# Shaping a nanobody against RsfS

The target is the ribosomal silencing factor RsfS from a Spirochaetales bacterium: MEDTSDKQQQTETNEALVQSLGVYLRDLKAKDVVVLDVRNQCSWSDWFVLATYNSQGHLRGIIDELDVWAVAQDVRLGRPKKKQVNEWMLIDWDNIVIHLFSEKARAYYELEKLWFNAPASVYTLSS

The starting binder is a nanobody: EVQLVESGGGLVQPGGSLRLSCAASGVTFSIIAKGWFRQAPGKGREFVATHGYGRGGDRTNYADSVKGRFTISRDNAGNSVYLQMNSLRAEDTAVYYCLFFIRPEGYRGIYNAYWGQGTQVTVSS

Computed backbone of the complex, before any changes:
């Protein structure tokens, strides 16, 4: 009973944080930034934040800036290294997982359509 | 070097069953999630099932099109994932790919997606 109240407050706090993260990624020129509430659809996270990078240099820049952002928000689980990143990479911040895709991987897998077909909140950030 | 190998595909009649296996080698760090995707000719990869380790323990998710017919499982060592496919239908025909999210050596908080080579499942009379 009391868990429901705490969960609602936690959800609202996390939503504001995740929206801020989405906006931050857009400000870094990531494309197709999408925030998904996956609590009812995913076994290992509450929120997915999807974003598309256009080059390895852009990806490295995004990763570096995410580290700075995470420190500023006091959100930390680990420190990524740039060297071993592939076309679909996850950054695991516990209840938030950031999915970074190359343009090719984003179009090929159509992964947000899988999550969109579930009863989840979808947030699209426009420029 | 991480390698994923699928097996267990084949030709089966509608209503039949197959069990797919995927074994990971070269893994020296934790695996956060495992799953199965499939791809029919000329289409993109489609989510089928996942098994993950979350804050509340093990969880599974299934695409609506396979719920009740497919079951994902793993061995206790965690380096293999299985897909039991029952009541197969023609629309299940696809190449099935396993997917693991694995922390590369020397990283913390980053997991990369690793795909197998795929195994063909054909459901036909």
């Amino acid at each position: 009973m009391e868990d429901t109240s705490d969960k609602q407050q936690q959800t609202e706090t996390n939503e504001a944080l995740v929206q801020s993260l989405g906006v931050y990624l857009r400000d870094l020129k990531a494309k197709d930034v999408v925030v998904l509430d996956v609590r009812n659809q995913c076994s290992w996270s509450d929120w997915f934040v999807l974003a598309t990078y256009n080059s390895q240099g852009h990806l490295r820049g995004i990763i570096d800036e995410l580290d700075v952002w995470a420190v500023a928000q006091d959100v930390r689980l680990g420190r990524p290294k740039k060297k071993q990143v592939n076309e679909w990479m996850l950054i695991d911040w516990d209840n938030i997982v950031i999915h970074l895709f190359s343009e090719k991987a984003r179009a090929y897998y159509e992964l947000e359509k899988l999550w969109f077909n579930a009863p989840a909140s979808v947030y699209t950030l426009s420029s | 070097e991480v390698q994923l190998v699928e097996s267990g595909g084949g030709l089966v009649q509608p209503g039949g069953s197959l069990r797919l296996s995927c074994a990971a080698s070269g893994v020296t760090f934790s695996i956060i999630a495992k799953g199965w995707f499939r791809q029919a000719p000329g289409k993109g990869r489609e989510f089928v099932a996942t098994h993950g380790y979350g804050r509340g323990g093990d969880r599974t998710n299934y695409a609506d099109s396979v719920k009740g017919r497919f079951t994902i499982s793993r061995d206790n060592a965690g380096n293999s994932v299985y897909l039991q496919m029952n009541s197969l239908r023609a629309e299940d025909t696809a190449v099935y790919y396993c997917l693991f999210f694995i922390r590369p050596e020397g990283y913390r908080g980053i997991y990369n997606a690793y795909w197998g080579q795929g195994t063909q499942v054909t459901v036909s009379s």

The site spans the target's W88–W93 strand, its loops around W44 and from V75 to N86, and nearby helices. Numbering runs sequentially along each chain, without an antibody scheme. All structures and outcomes here are computed, and none has been tested experimentally.

Each mutant is built on the running best and compared with it. Its changes carry forward only if it takes over.

## CDR1 and CDR3

Problem: The starting design cannot be placed reliably on the target. What does I32F in CDR1 do?

Solution: It is predicted to strengthen binding and becomes the running best. F32 rests against target W44, L90 and D92, where its broad ring probably covers the tryptophan and leucine better than isoleucine can.

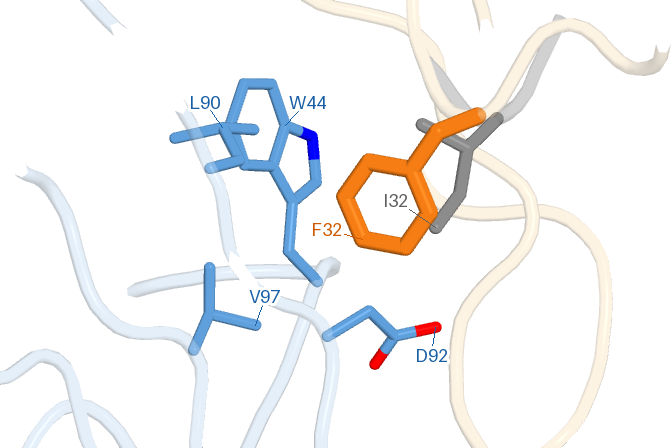
I32F beside target W44, L90 and D92, with the old side chain gray, the new one orange and target residues blue. Only one of the repeated predictions is pictured each time, with dashes for its possible hydrogen bonds; some don't hold up in repeat predictions, and the text doesn't count them.

Problem: Binder Y107 in CDR3 lies against target R79, P80 and Q84. How does Y107F fare?

Solution: Predicted binding weakens, and the model no longer settles on a pose. The hydroxyl may suit this polar loop, though it has no modelled hydrogen bond to explain the loss.

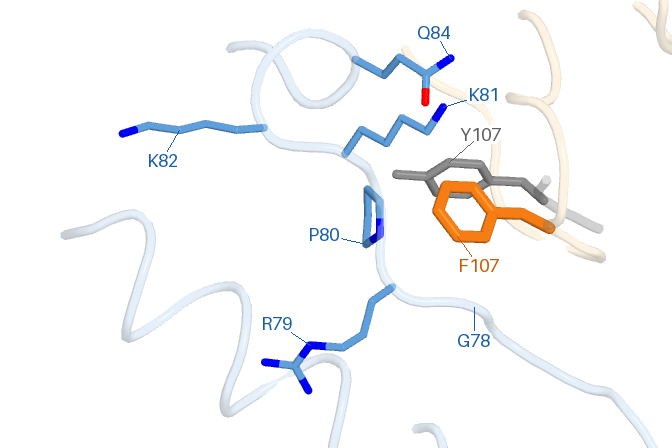
Y107F with target R79, P80 and Q84.

Problem: Binder Y111 makes a backbone hydrogen bond with target L90 and touches D92. What follows from Y111A?

Solution: The change is predicted to weaken binding, leaving the placement uncertain. Alanine keeps the backbone groups, so the ring itself probably helps seat this segment.

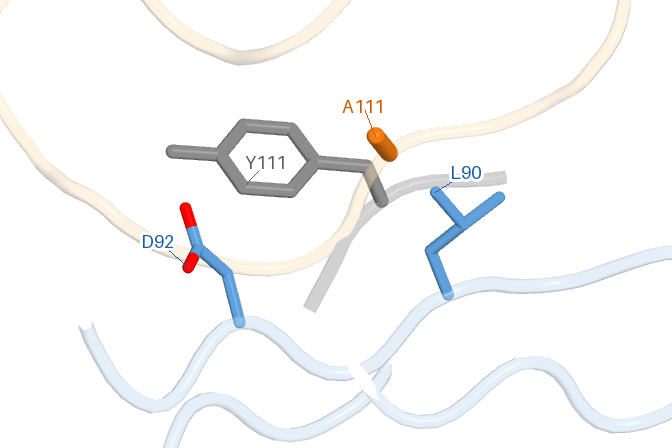
Y111A with target L90 and D92.

Problem: Binder F101 touches target W88 and L90, G106 has no steady partner, and N112 hydrogen-bonds to target N86. What about F101Y, G106Y and N112F together?

Solution: Binding is predicted to be far weaker, with no dependable pose. All three add bulk and could crowd the interface, but none can be singled out.

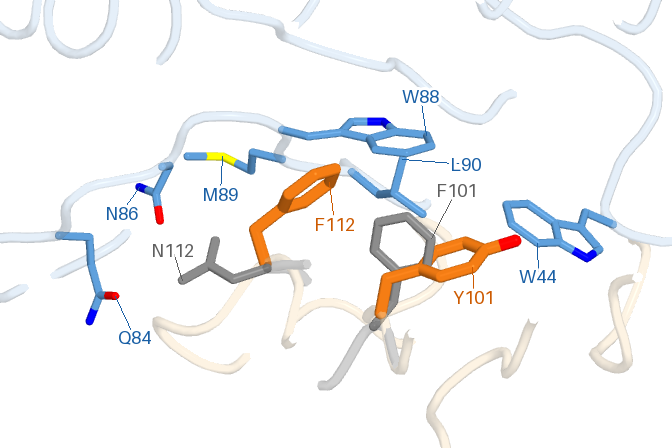
F101Y and N112F overlaid on the earlier pose, near target N86, W88 and L90.

Problem: What if N112M alone replaces the binder's hydrogen-bond partner for target N86?

Solution: Predicted binding is about the same, so N112 stays. Methionine gives up the bond but lies along target Q84 and N86, which may compensate.

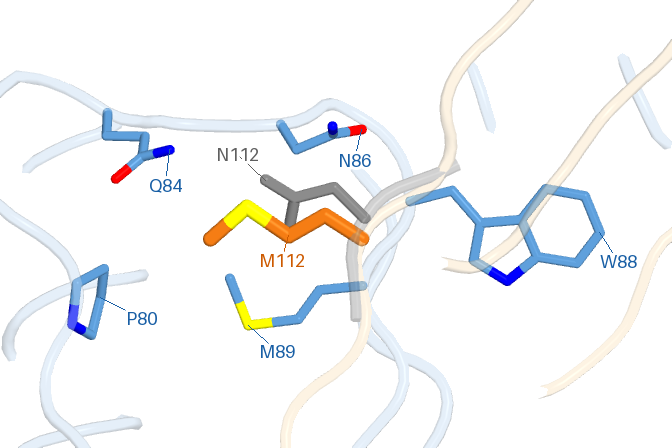
N112M with target Q84 and N86.

## CDR2 beside the W44 loop

Problem: Binder T50 leans on target W44. What is the effect of T50S?

Solution: This mutant is predicted to weaken binding. S50 has no steady contact, and framework F37 shifts from target L114 to L111. Threonine's methyl group probably supplies useful contact with the tryptophan.

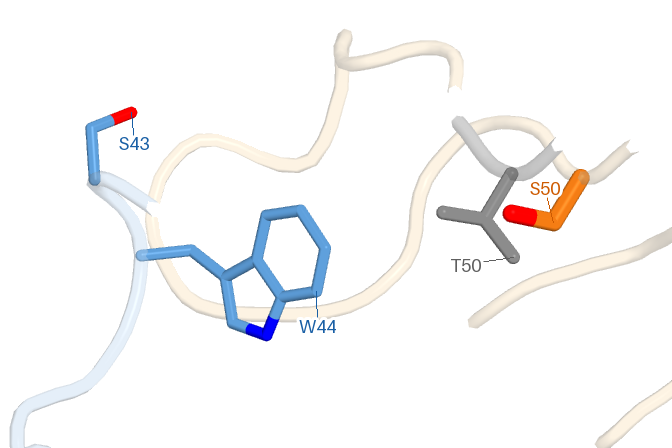
T50S with target S43 and W44.

## CDR3 along the strand and its neighboring loop

Problem: Binder Y111 sits by target L90 and the acidic D92. How does Y111R compare?

Solution: The prediction is much weaker binding, without a trustworthy pose. Arginine could in principle pair with aspartate, but this result and alanine's suggest that the position prefers a ring.

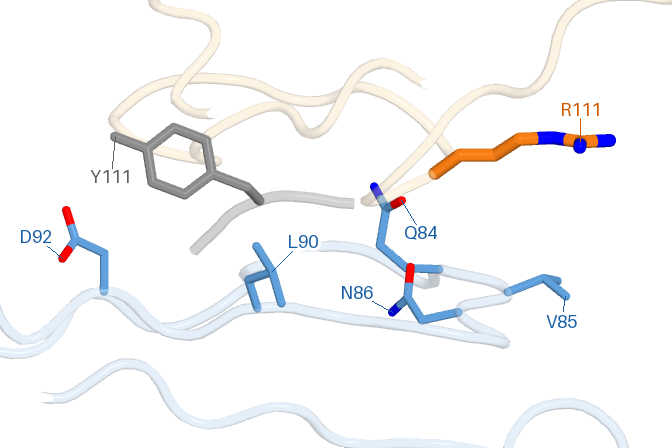
Y111R overlaid on the earlier pose, near target L90 and D92.

Problem: Binder I110 nestles among target L77, M89 and I91. What happens with I110T?

Solution: Predicted binding falls sharply and the pose becomes uncertain. Threonine is smaller and brings a hydroxyl, likely a poor match for three hydrophobic neighbors.

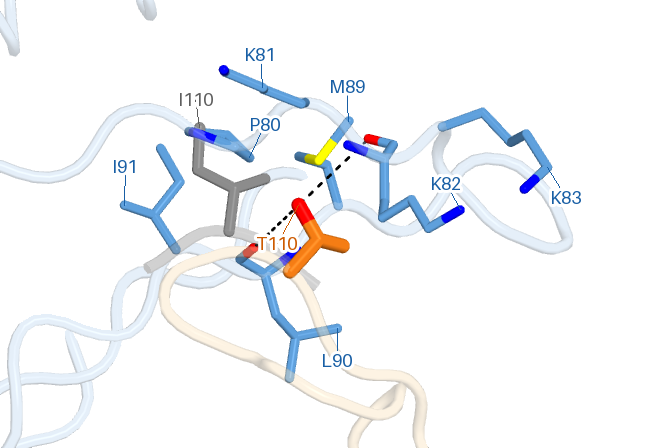
I110T with target M89, L90 and I91.

Problem: Binder R108 sits against the like-charged target R76, I110 meets L77, M89 and I91, and N112 bonds to N86. What do R108D, I110M and N112D do together?

Solution: They are predicted to weaken binding. D108 forms a salt bridge with target R76, and D112 keeps the N86 bond. M110 retains M89 and I91 but trades L77 for G78, R79 and P80. Leaving L77 may be costly, though the changes cannot be separated.

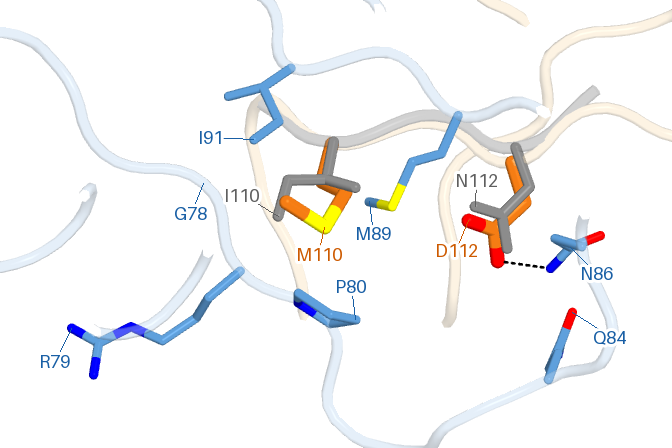
I110M and N112D with target P80, N86, M89 and I91.

Problem: Binder G109 contributes a backbone hydrogen bond to target D92. What comes of G109Y?

Solution: Binding is predicted to strengthen, making this the running best. Tyrosine keeps the bond and reaches target V75, R76, L77 and W93, although binder F37 loses target L114. The ring appears to cover a largely hydrophobic patch that glycine leaves bare.

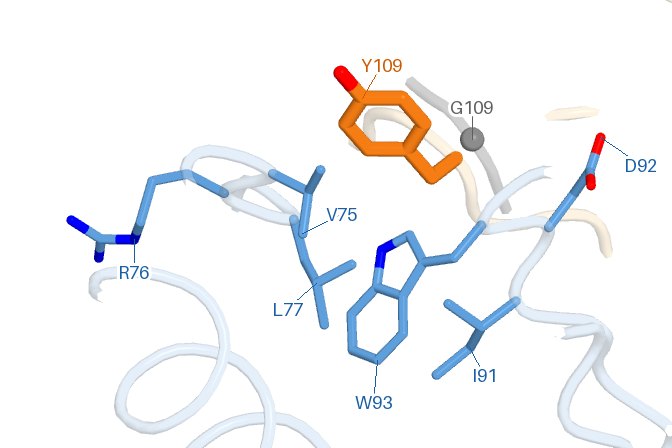
G109Y with target V75, R76, L77, D92 and W93.

## The loops around W44 and D92

Problem: Binder G54 in CDR2 only grazes target W44. How does G54R perform?

Solution: It takes over as the running best, with stronger predicted binding. R54 lies against target W44, hydrogen-bonds to the backbones of W44 and D94, and forms a salt bridge with D92. Binder A33 and T50 also gain contact with W44. A long, positive side chain seems well suited to this acidic corner.

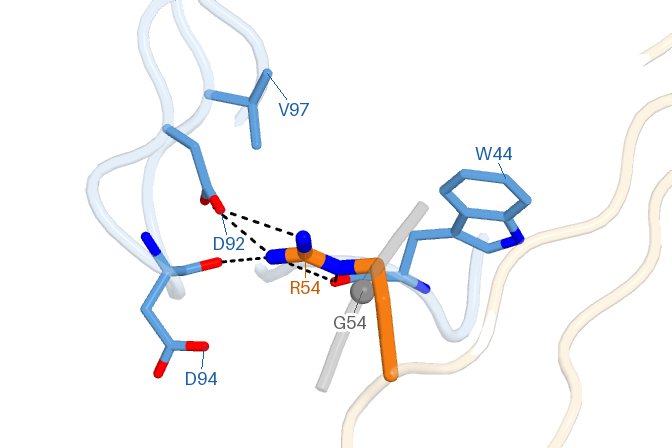
G54R with target W44, D92 and D94.

Problem: Binder F32 touches target W44, L90 and D92, I110 now meets I63 and M89, and Y114 brushes Q84. What about F32W, I110K and Y114K?

Solution: The trio is predicted to weaken binding greatly, and no clear pose emerges. A charge among the hydrophobic neighbors of position 110 is a plausible cause, but either other change could contribute.

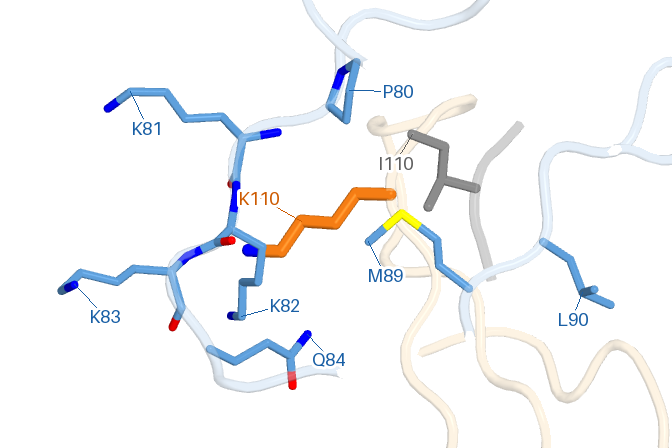
I110K overlaid on the earlier pose, near target P80, M89 and L90.

Problem: Binder R54 bonds to the backbones of target W44 and D94 and pairs with D92. What does R54Y do?

Solution: Weaker binding is predicted. Tyrosine touches target W44, S45, D46, D94 and N95 and hydrogen-bonds to D46, but the salt bridge and backbone bonds vanish, as does binder T50's contact with W44. Charge pairing probably matters more here than breadth of contact.

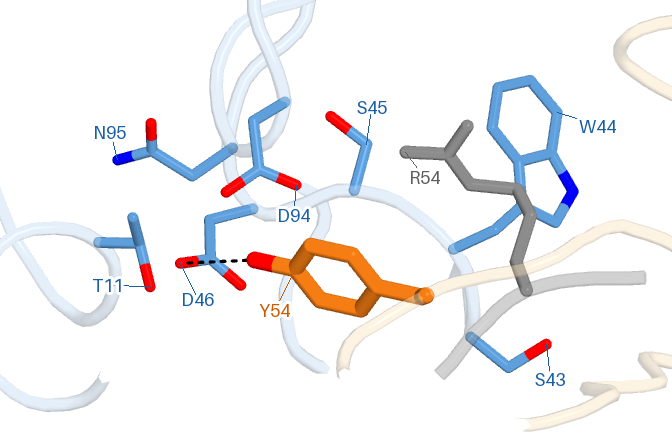
R54Y with target W44, S45, D46, D94 and N95.

Problem: Binder G52 skims target W44, R108 skims R76 and G78, and N112 bonds to N86. How do G52I, R108Q and N112D fare?

Solution: Together they are predicted to strengthen binding, and all three join the running best. I52 rests on target W44 as binder A33 and T50 leave it. Q108 touches target L77 and bonds to it backbone to backbone, while D112 keeps the N86 bond. Added packing and less charge repulsion may both help, but no single change can take the credit.

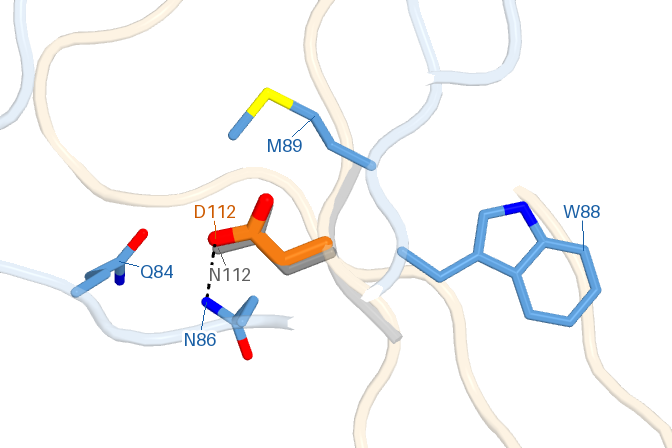
N112D with target Q84, N86, W88 and M89.

## CDR3 and the V75–N86 loop

Problem: Binder P104 sits against target Q84. What is the result of P104Q?

Solution: Predicted binding drops steeply. Glutamine only brushes target P80, N86 and M89, and binder E105 loses its backbone bond to target K81. Proline's rigidity probably holds this turn in shape.

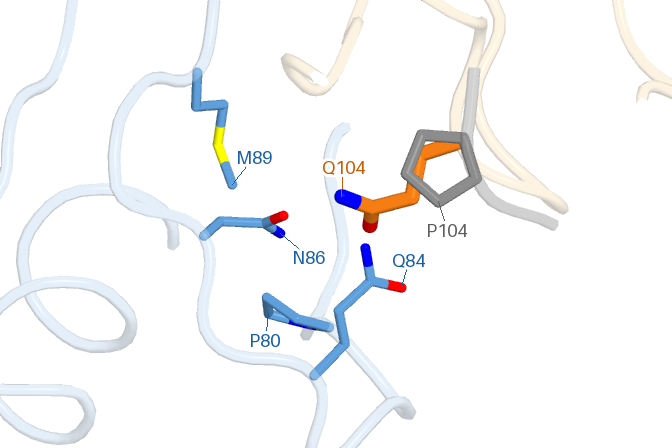
P104Q with target P80, Q84, N86 and M89.

Problem: Binder Y109 covers target V75, R76, L77 and W93 and bonds to the D92 backbone. How does Y109L compare?

Solution: It is predicted to weaken binding severely, leaving no reliable placement. Branched leucine may fit poorly where a flat ring lies well. Lost surface alone cannot explain it, since glycine supported a pose here.

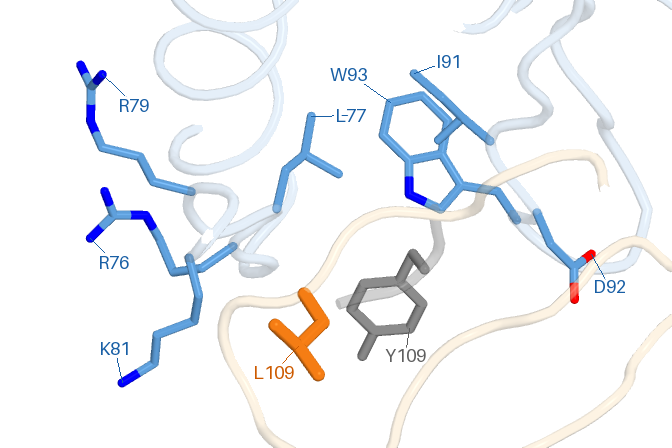
Y109L overlaid on the earlier pose, near target R76, L77, D92 and W93.

Problem: Binder E105 touches target K81, and their backbones share a hydrogen bond. What happens with E105G?

Solution: Binding is expected to be much weaker, and the pose is in doubt. Glycine could still make that bond, so a floppier loop or lost side-chain contact is the likelier cause.

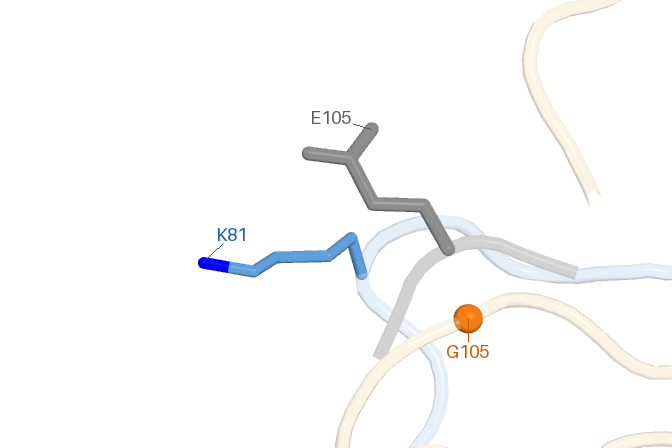
E105G with target K81.

Problem: Binder R54 engages target W44, D92 and D94, Q108 holds L77, and Y109 covers V75–L77 and W93. What do R54G, Q108R and Y109G do together?

Solution: These reversions are predicted to weaken binding substantially, and the pose shifts. G54 only grazes target S43, R108 only grazes G78, and G109 keeps just its D92 backbone bond. Losing several anchors at once likely explains the drop, in keeping with the earlier gains from R54 and Y109.

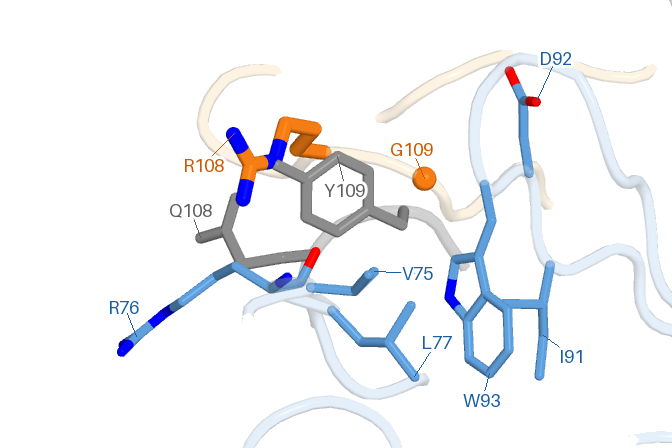
Q108R and Y109G with target V75, R76, L77, D92 and W93.

## The whole interface

The overall best carries I32F, G52I, G54R, R108Q, G109Y and N112D. It has a confidently modelled interface and is predicted to bind far more strongly than the start.

Its sequence is: EVQLVESGGGLVQPGGSLRLSCAASGVTFSIFAKGWFRQAPGKGREFVATHIYRRGGDRTNYADSVKGRFTISRDNAGNSVYLQMNSLRAEDTAVYYCLFFIRPEGYQYIYDAYWGQGTQVTVSS

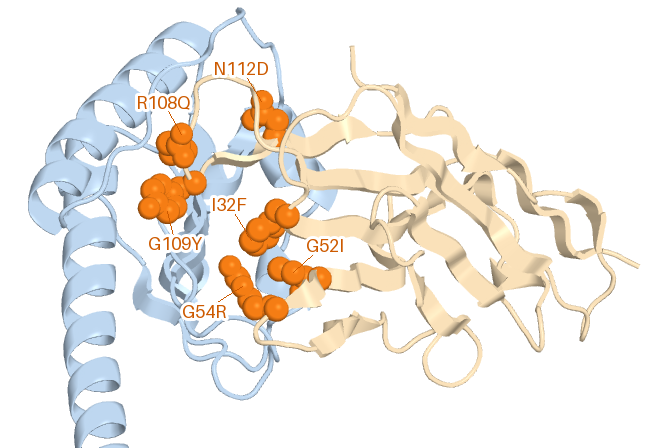
The final complex, with the target pale blue, the binder pale orange and side chains that differ from the start as orange spheres.

The predictions favor a CDR3 whose backbone hydrogen-bonds to target L77, R79, K81, W88, L90 and D92. Along that loop, they favor proline at binder 104, glutamate over glycine at 105, tyrosines at 107, 109 and 111, and hydrophobic isoleucine at 110. Position 112 is more forgiving, and Q108 has support only in combination with other changes.

Around target W44, they favor phenylalanine at binder 32, threonine over serine at 50, and arginine at 54 to pair with target D92 and D94. I52 adds contact there, though its separate value is unknown. In the model, binder framework residues F37, F47 and W115 extend the interface over target W88, Y109 and L114.

The predictions argue against loosening the CDR3 turn, replacing its tyrosines, putting a polar side chain at binder 110, or giving up the positive charge at 54.